Antibody substitutions at the surface of a Rhizophagus SAM domain-containing protein

A phenylalanine on a loop is the landmark of an otherwise largely helical site on the target, a SAM domain-containing protein from Rhizophagus. The binder is an antibody Fv. All structures and outcomes here are computed, and none is measured in a laboratory.

Target sequence: MSSSASTSTDPLFEEVKGYSTEQLITYLQTKIFNFKENDFTILRNQRINGQAIVTMTQKEFSNPPFNFIYELARNLSNLIARLNNQNTSYKCLD

Starting design: VH: QVQLQQSGAELVRPGVSVRISCKGSGYTFTDYVMHWVKQSHAKSLEWIGVINPEKGQTRFNQKFTGKATMTVDKSSSTAYMELARLTSEDSAIYYCARDYNVYLDYWGQGTSVTVSS VL: DIVMTQSHKFMSTSVGDRVSITCKASQDIYAGLAWYQQKPGQSPKLLIYWASKRYTGVPDRFTGSGSGTDYTLTISSVQAEDLALYYCQQSYSTTWTFGGGTKLEIK

Structure prediction before any mutation:
Amino acid sequence: MSSSASTSTDPLFEEVKGYSTEQLITYLQTKIFNFKENDFTILRNQRINGQAIVTMTQKEFSNPPFNFIYELARNLSNLIARLNNQNTSYKCLD
Amino acid sequence: QVQLQQSGAELVRPGVSVRISCKGSGYTFTDYVMHWVKQSHAKSLEWIGVINPEKGQTRFNQKFTGKATMTVDKSSSTAYMELARLTSEDSAIYYCARDYNVYLDYWGQGTSVTVSS
Amino acid sequence: DIVMTQSHKFMSTSVGDRVSITCKASQDIYAGLAWYQQKPGQSPKLLIYWASKRYTGVPDRFTGSGSGTDYTLTISSVQAEDLALYYCQQSYSTTWTFGGGTKLEIK
Repeated sequence: MSSSASTSTDPLFEEVKGYSTEQLITYLQTKIFNFKENDFTILRNQRINGQAIVTMTQKEFSNPPFNFIYELARNLSNLIARLNNQNTSYKCLD
Repeated sequence: QVQLQQSGAELVRPGVSVRISCKGSGYTFTDYVMHWVKQSHAKSLEWIGVINPEKGQTRFNQKFTGKATMTVDKSSSTAYMELARLTSEDSAIYYCARDYNVYLDYWGQGTSVTVSS
Repeated sequence: DIVMTQSHKFMSTSVGDRVSITCKASQDIYAGLAWYQQKPGQSPKLLIYWASKRYTGVPDRFTGSGSGTDYTLTISSVQAEDLALYYCQQSYSTTWTFGGGTKLEIK
């Protein structure tokens, strides 16, 4: 395989993309403090893993089947943007 | 290079409070959550909690609720933990530690707290 | 809370030997496990994360394995500088917990 890694690729981003659903939930709990158990249940039921979540948008999180509240959807979107962009200016979460 | 520099040892009497500082350098302080860990003299490790340095949000081990409080000063890149109403059971080494991929990749040098009558 | 059990508090070995340190979780933690090394007079250092991934700069002789509730840190050829306390730690639950530690002594 050609490596997907480049000088601009964040090693943490590549690790997160490889997460199973349970690994992803473990990671999210450390970064986003306002998750609820029902939110994790939705992620499990939809089988969202690291590869899926890094492509998702705030709008998707706010709509069925997730229906996450605005603050959670925004926090997830900000985290995903930070991981994709390698820029540290907004890596900390609410 | 990443460093976490903690405040010096504390020798105190029962009933007082202490505040431990942890200054981060060599990285963007507000980009990483900061954890606090207690190491007893018997060498057991206990997770105390975590603070988001950008927003100040905290999460605690229930055992330490009411015992420990956490704050940050973003302008000085310093995290603080205050331990209230100290007893001999609080005598320990206290570490701050930076989160890496849900695990603690850099630790402060530790702050020894000794509570004696 | 998830209880992390390291059944051996002390292990004695010789340079060049292979040693395995075990850690058992009271429930499935889905590989949400790290291993730390604490040498005398030092802070803990991260060795292994996600049960089997070696942290940057950690020698190849350290390997992590396991799944479910049973995890192992293996040192394939023990060196004198490996004299340390070794802790496992789970991050799966919202309350992180550590094993009791295993002190590796080198003869």

Heavy and light chain residues carry the prefixes H: and L:, target residues carry none, and numbering is sequential along each chain. Initially H:V50, H:N52 and H:Q57 surround the phenylalanine, F33, while H:D99 pairs with K31 and L:W50 rests against Y19, Q23 and T26. Each round modifies the working design, the best so far, and is compared with it.

Round 1 makes H:M34I+H:K55Y, in CDR-H1 and CDR-H2, where neither original residue has a lasting target contact. The variant is predicted to bind more tightly and becomes the working design. H:Y55 lies against N75 and hydrogen-bonds to N75 and N78, while H:I34 stays off the target. Nearby, H:N52 gains a hydrogen bond to the K31 backbone, H:Q57 one to E71, and H:E54 a salt bridge to R82. Tyrosine probably suits the neutral asparagines by offering both a ring and a hydroxyl, though its effect is not isolated.

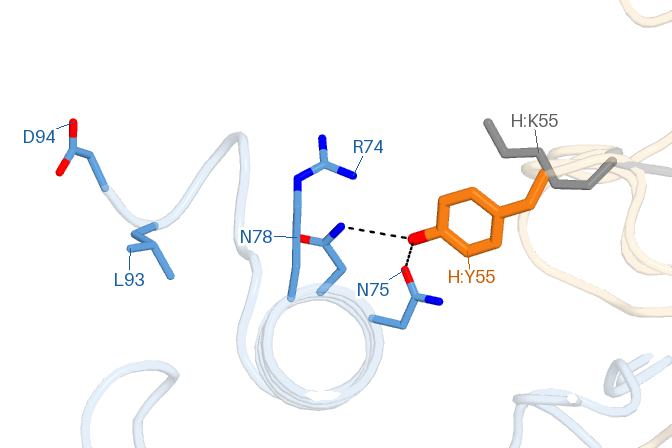
H:K55Y near N75 and N78, with the old side chain gray, the new one orange and target residues blue. Only one of the repeated predictions is pictured each time, with dashes for its possible hydrogen bonds; only those that persist from model to model count as bonds in the text.

Round 2 tries H:I51L+L:Y49A. The isoleucine grazes F33, and the framework tyrosine packs against and hydrogen-bonds to E15. Binding is predicted to be far weaker, with no reliable placement of the antibody, and the pair is dropped. Alanine lacks the ring and hydroxyl that meet E15, a plausible cost, but the leucine may also contribute.

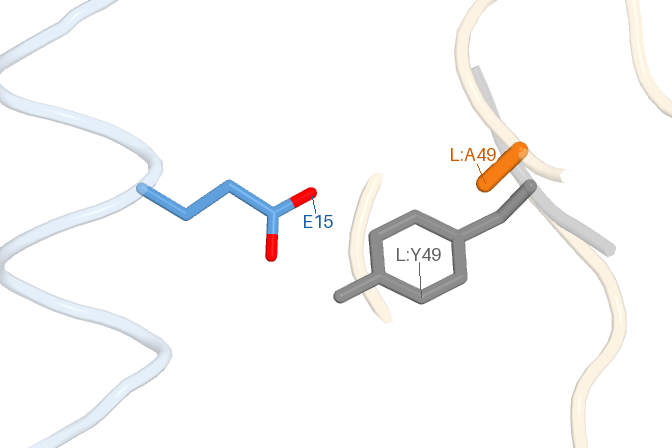
L:Y49A beside E15.

In round 3, H:N52T+L:S93D replaces an asparagine that touches F33 and bonds to the K31 backbone, and a serine that brushes Q29. This variant is predicted to bind far more weakly, and its pose is uncertain. Branched threonine may fit poorly beside F33, or the added negative charge may be unfavorable.

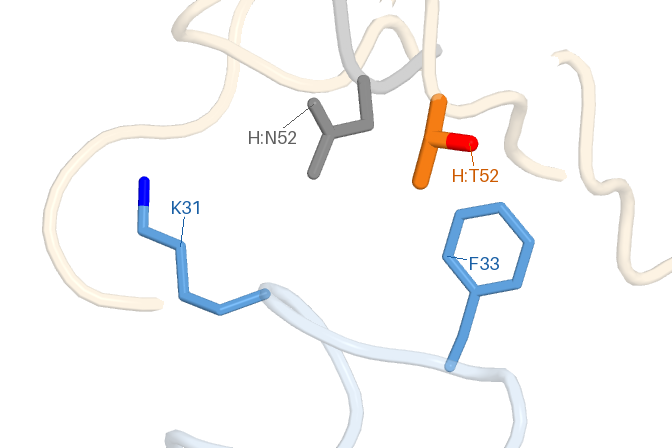
H:N52T with K31 and F33.

Round 4 combines H:R98V+H:Y106N+L:S93N. The two CDR-H3 residues make no consistent contact, and L:S93 only skims Q29. Predicted binding is about the same, so the working design stays. L:N93 remains marginal, and new hydrogen bonds from CDR-H3 to T30, K31 and Q86 accompany the loss of H:V102 packing on T30. Extra hydrogen bonds need not mean a net gain.

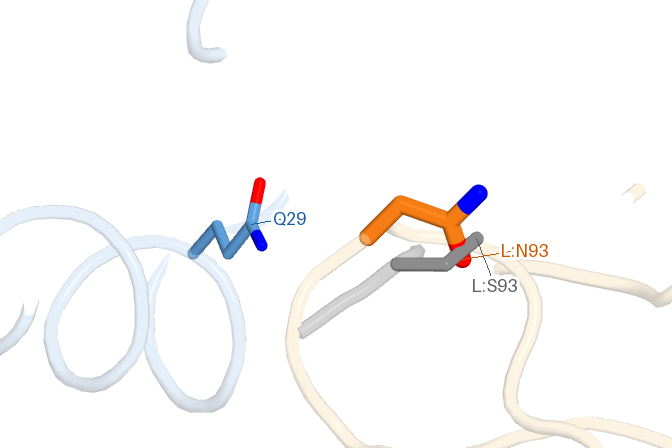
L:S93N beside Q29.

Round 5 introduces H:D31Y+H:N101M+L:Y92S. H:D31 forms a salt bridge with R82, and L:Y92 bonds through its backbone to Q29. H:N101 touches L12 and hydrogen-bonds to E15, Y19 and, through its backbone, K31. The combination is predicted to bind more weakly. H:Y31 packs against R82 and Q86, H:M101 against L12, E15 and Y19, and L:S92 keeps the backbone bond. Losing the R82 charge pair and the bond to K31 may outweigh a new salt bridge from L:K53 to E15.

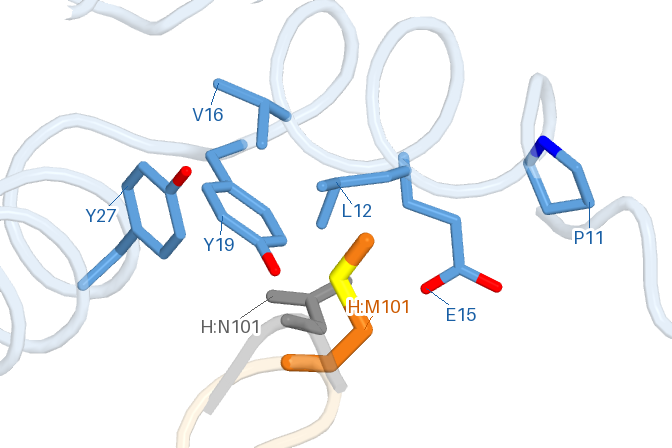
H:N101M among L12, E15, Y19 and Y27.

Round 6 tests H:Y55K+H:N101H, changing the tyrosine at N75 and N78 and the asparagine at L12, E15, Y19 and K31. Much weaker binding is predicted, and no dependable pose emerges. Restoring lysine probably forfeits the tyrosine's contacts, although the histidine's share cannot be separated.

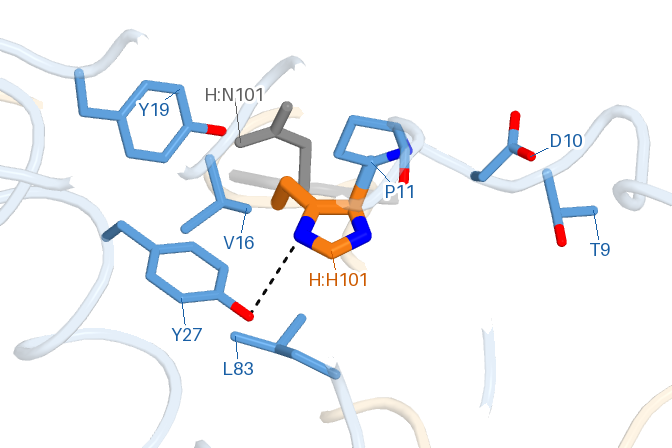
H:N101H with P11, V16, Y19 and Y27.

Round 7 makes H:Y32F+H:V50T+H:D99S, at residues that respectively graze Q86, pack against F33 and pair with K31. The result is predicted to bind more weakly. H:F32 has no stable contact, H:T50 still meets F33, and H:S99 hardly reaches K31. Serine may be too small to engage the lysine, and polar threonine may suit the phenyl ring less well than valine.

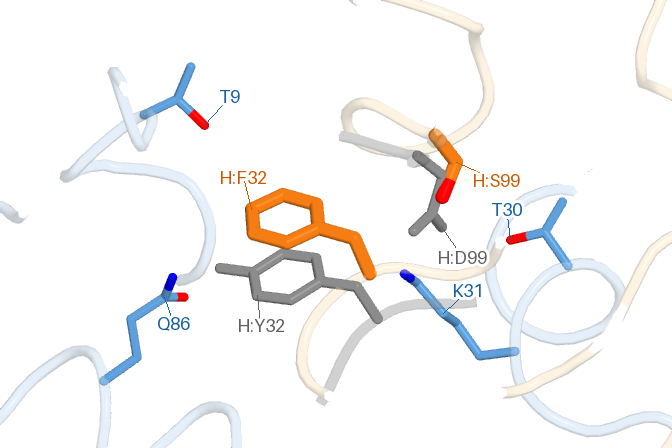
H:D99S+H:Y32F with T30, K31 and Q86.

Round 8 pairs H:N101L+L:S91Y. The asparagine contacts L12, E15, Y19 and K31, while the CDR-L3 serine is at the limit of contact with T26 and Q29. This variant is predicted to bind more tightly, and both substitutions are carried forward. H:L101 packs against L12, E15, Y19 and Y27 and retains the backbone bond to K31, and H:Y91 is not involved: it is the light chain's L:Y91 that covers T26. H:V33 now meets F33 and L:K53 pairs with E15, while H:V102 leaves T26 and T30. The patch around H:L101 seems to accept nonpolar packing in place of side-chain hydrogen bonds, though either substitution could supply the gain.

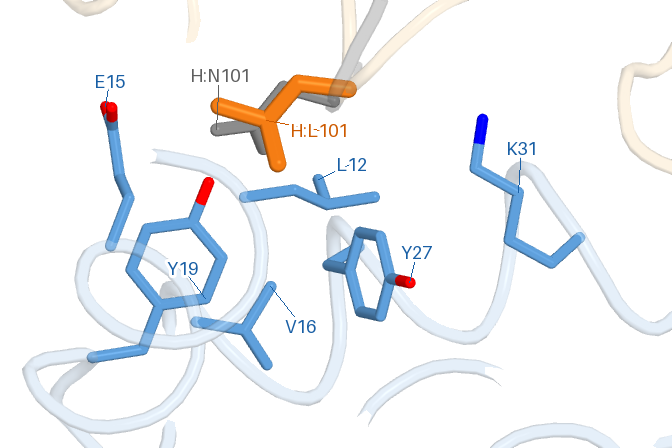
H:N101L among L12, E15, Y19, Y27 and K31.

Round 9 applies H:V50H+H:R59M to residues that both flank F33, with the arginine also bonding to the Q29 backbone. The variant is predicted to bind far more weakly and cannot be placed with confidence. Histidine may crowd F33, and methionine cannot donate the arginine's hydrogen bond.

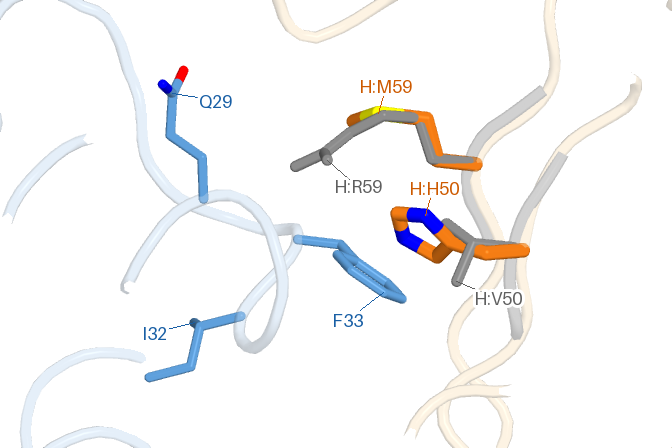
H:R59M+H:V50H laid onto the earlier design's pose, with Q29, I32 and F33.

In round 10, H:D31E+H:R59F alters the aspartate paired with R82 and the arginine spanning Q29 and F33. Predicted binding weakens. H:E31 still touches R82 and H:F59 touches F33, but the salt bridge and the Q29 backbone bond are gone. L:T94 picks up Q29, while H:Y55 no longer rests on N75. Packing alone appears not to replace these polar links.

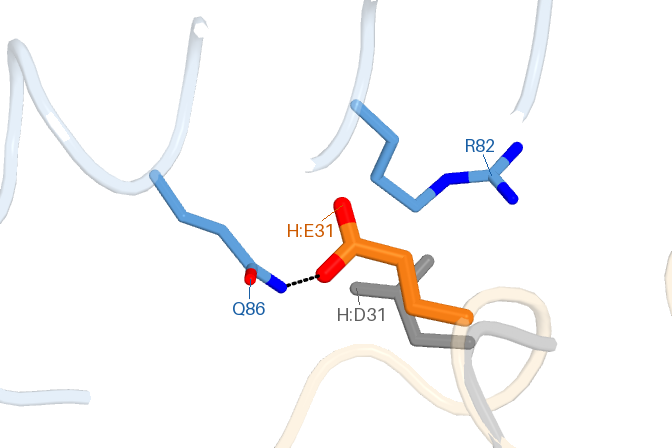
H:D31E near R82 and Q86.

Round 11 tries H:I51L+H:R59Y, where isoleucine lightly touches F33 and arginine contacts both F33 and the Q29 backbone. The pair is predicted to bind much more weakly, without a trustworthy pose. Loss of the arginine's bond is again a candidate cause, but H:I51L also features in the large decline of round 2.

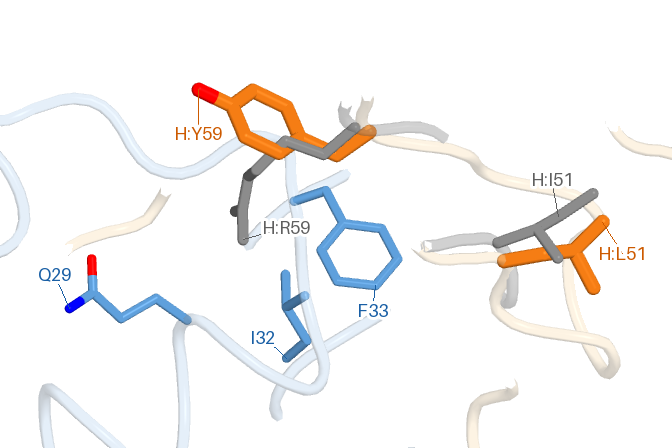
H:R59Y+H:I51L with Q29, I32 and F33.

Round 12 makes H:Y55L+L:W50M. The tyrosine lies on N75 and bonds to N78, and the CDR-L2 tryptophan covers Y19, Q23 and T26 and bonds to Y19. The prediction is for far weaker binding, with the geometry unresolved. Neither replacement offers a flat ring or a side-chain hydrogen-bond donor, which these helical surfaces may prefer.

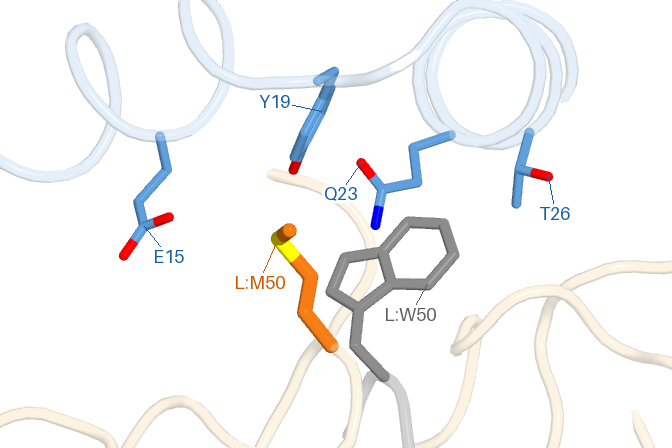
L:W50M with E15, Y19, Q23 and T26.

Round 13 tests H:V33P+H:Y55K, replacing the valine against F33 and the tyrosine at N75 and N78. This design is predicted to bind far more weakly. H:P33 only brushes T30 and K31, and H:K55 scarcely meets N75. Despite new contacts at T30 and E22, H:N52 loses its bond to K31, H:E54 its bridge to R82 and H:R59 its packing on F33. The first two links arrived with H:Y55, suggesting that the tyrosine helps seat CDR-H2.

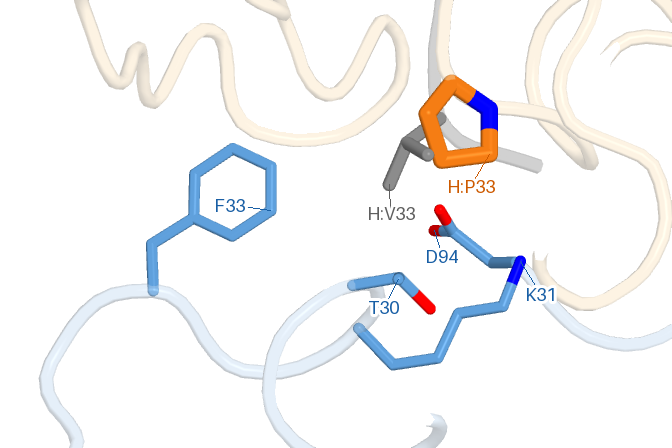
H:V33P near T30, K31 and F33.

In round 14, H:D99E+H:L101H changes the salt-bridge partner of K31 and the leucine against L12, E15, Y19 and Y27. Binding is predicted to be much weaker. Yet H:E99 keeps the bridge and adds contact with T30, and H:H101 hydrogen-bonds to E15 and Y19. The cost may lie in a shifted fit: H:H101 lacks the leucine's Y27 and K31 contacts, H:N52 releases K31, H:E54 loses its bridge to R82, and H:D31 no longer packs there.

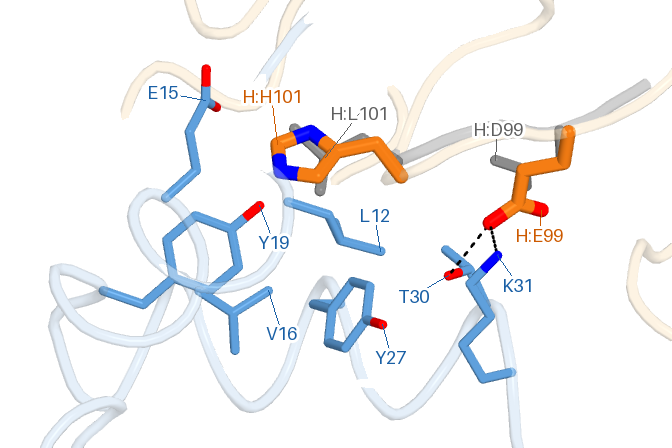
H:L101H+H:D99E with E15, Y19, T30 and K31.

Round 15 puts H:D99Y+H:L101W at the same positions, facing K31 and the patch around L12. The variant is predicted to bind far more weakly, and no convincing pose is found. Two bulky aromatics may exceed the space available to CDR-H3.

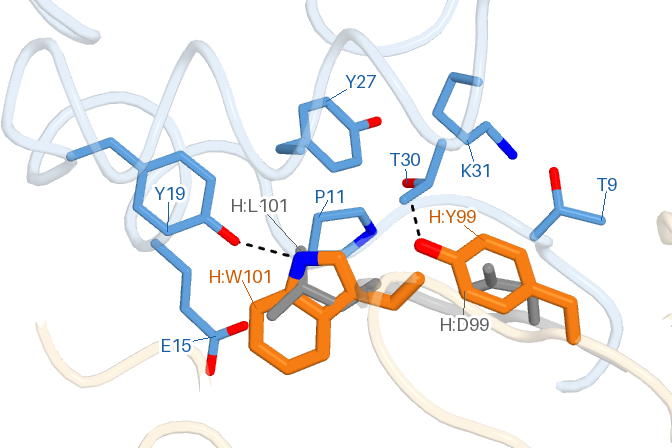
H:L101W+H:D99Y with E15, Y19, Y27 and K31.

Round 16 combines H:D31E+H:V33P+H:Y100A, whose original residues contact R82, F33 and L12, respectively. It is predicted to bind more weakly. H:E31 touches R82 without a salt bridge, and H:P33 meets K31 instead of F33. The backbones of H:D99 and H:A100 gain bonds to K31 as H:L101 loses its own. The missing charge pair or proline's constraint on CDR-H1 could account for the decline.

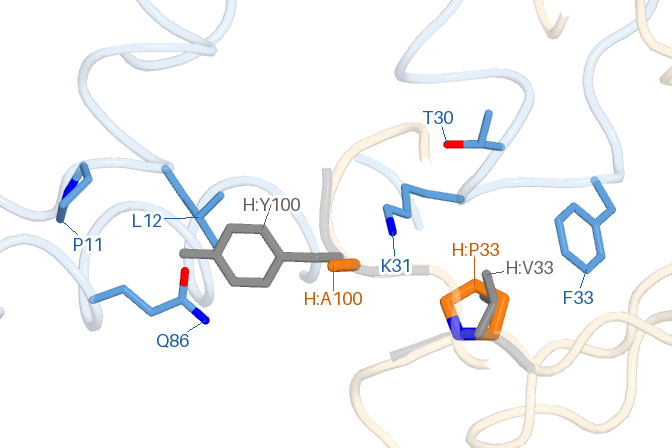
H:V33P+H:Y100A with L12, K31 and F33.

Round 17 makes H:Y100A+L:A31D+L:G32A. The tyrosine leans on L12, and neither CDR-L1 residue has a persistent contact. The variant is predicted to bind more tightly and becomes the working design. H:A100 bonds through its backbone to K31, L:A32 just reaches T26, L:D31 stays clear, and H:V33 leaves F33. A smaller side chain may let CDR-H3 settle against K31, but H:Y100A also occurs in round 16, so the accompanying substitutions matter.

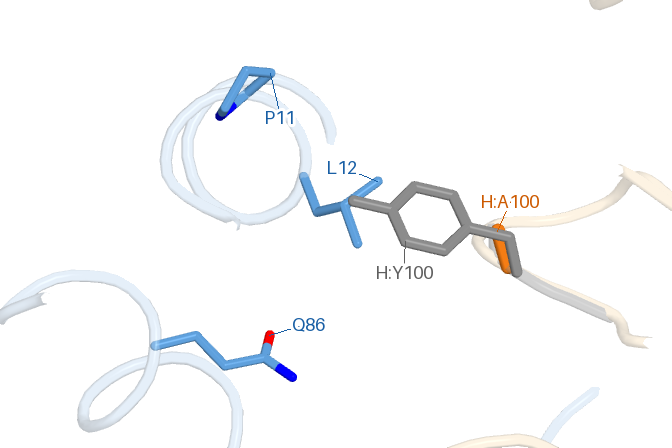
H:Y100A near P11, L12 and Q86.

Round 18 tests H:D31E+H:N52S+H:D99L. The aspartates pair with R82 and K31, and the asparagine contacts F33 and the K31 backbone. Predicted binding is essentially unchanged, and the substitutions are not kept. H:E31 preserves the salt bridge this time, H:S52 retains only the F33 contact, and H:L99 packs against T30 and K31. H:V33 regains F33, and H:L101 gains packing on Y19 but loses its K31 bond. Nonpolar contact apparently can offset the lost polar links to K31.

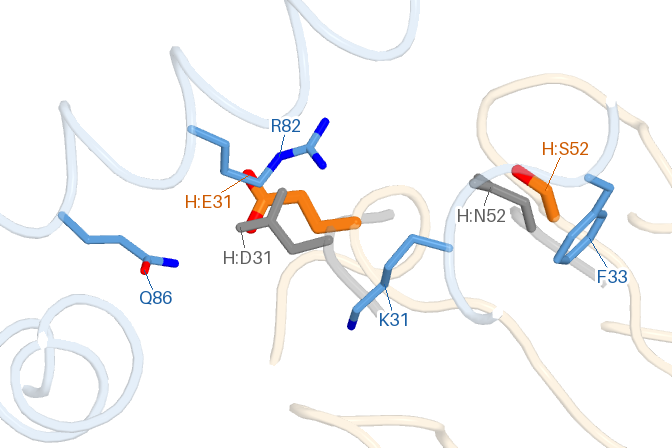
H:D31E+H:N52S with K31, F33 and R82.

The best design overall is that of round 17, carrying H:M34I+H:K55Y+H:Y100A+H:N101L+L:A31D+L:G32A+L:S91Y. It is predicted to bind far more tightly than the start, with moderate confidence in the modelled interface.

Final design: VH: QVQLQQSGAELVRPGVSVRISCKGSGYTFTDYVIHWVKQSHAKSLEWIGVINPEYGQTRFNQKFTGKATMTVDKSSSTAYMELARLTSEDSAIYYCARDALVYLDYWGQGTSVTVSS VL: DIVMTQSHKFMSTSVGDRVSITCKASQDIYDALAWYQQKPGQSPKLLIYWASKRYTGVPDRFTGSGSGTDYTLTISSVQAEDLALYYCQQYYSTTWTFGGGTKLEIK

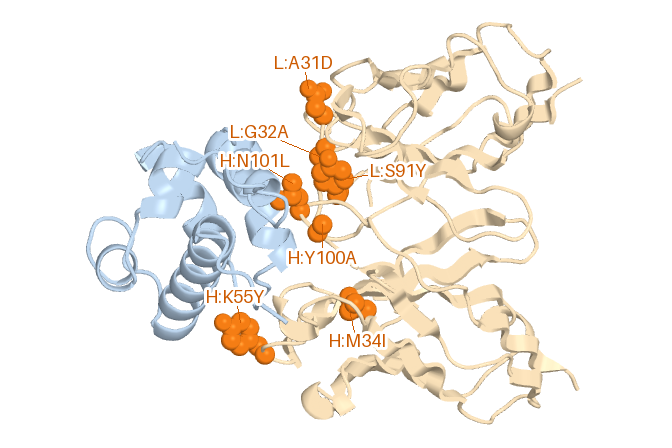
The whole final complex, with the target pale blue, the binder pale orange and side chains that differ from the start as orange spheres.

The predictions favor a binder that surrounds F33 with H:V50, H:N52, H:Q57 and H:R59, the arginine also bonding to the Q29 backbone. They favor tyrosine at H:55 for N75 and N78, and acidic side chains at H:31 and H:54 that pair with R82, with aspartate more dependable than glutamate at H:31. In CDR-H3, the preferred arrangement has alanine at H:100, leucine at H:101 against L12 and E15, and a side chain at H:99 that engages K31, as aspartate does by charge or leucine, in one combination, by packing. The aromatics L:Y49, L:W50 and L:Y91 cover E15, Y19, Q23 and T26.

The predictions disfavor combinations that replace H:R59, strip the rings from H:Y55, L:Y49 or L:W50, introduce proline at H:33 or leucine at H:51, or put histidine or tryptophan at H:101. Because every round changes several residues together, these preferences are inferred from combinations and remain uncertain for any single position.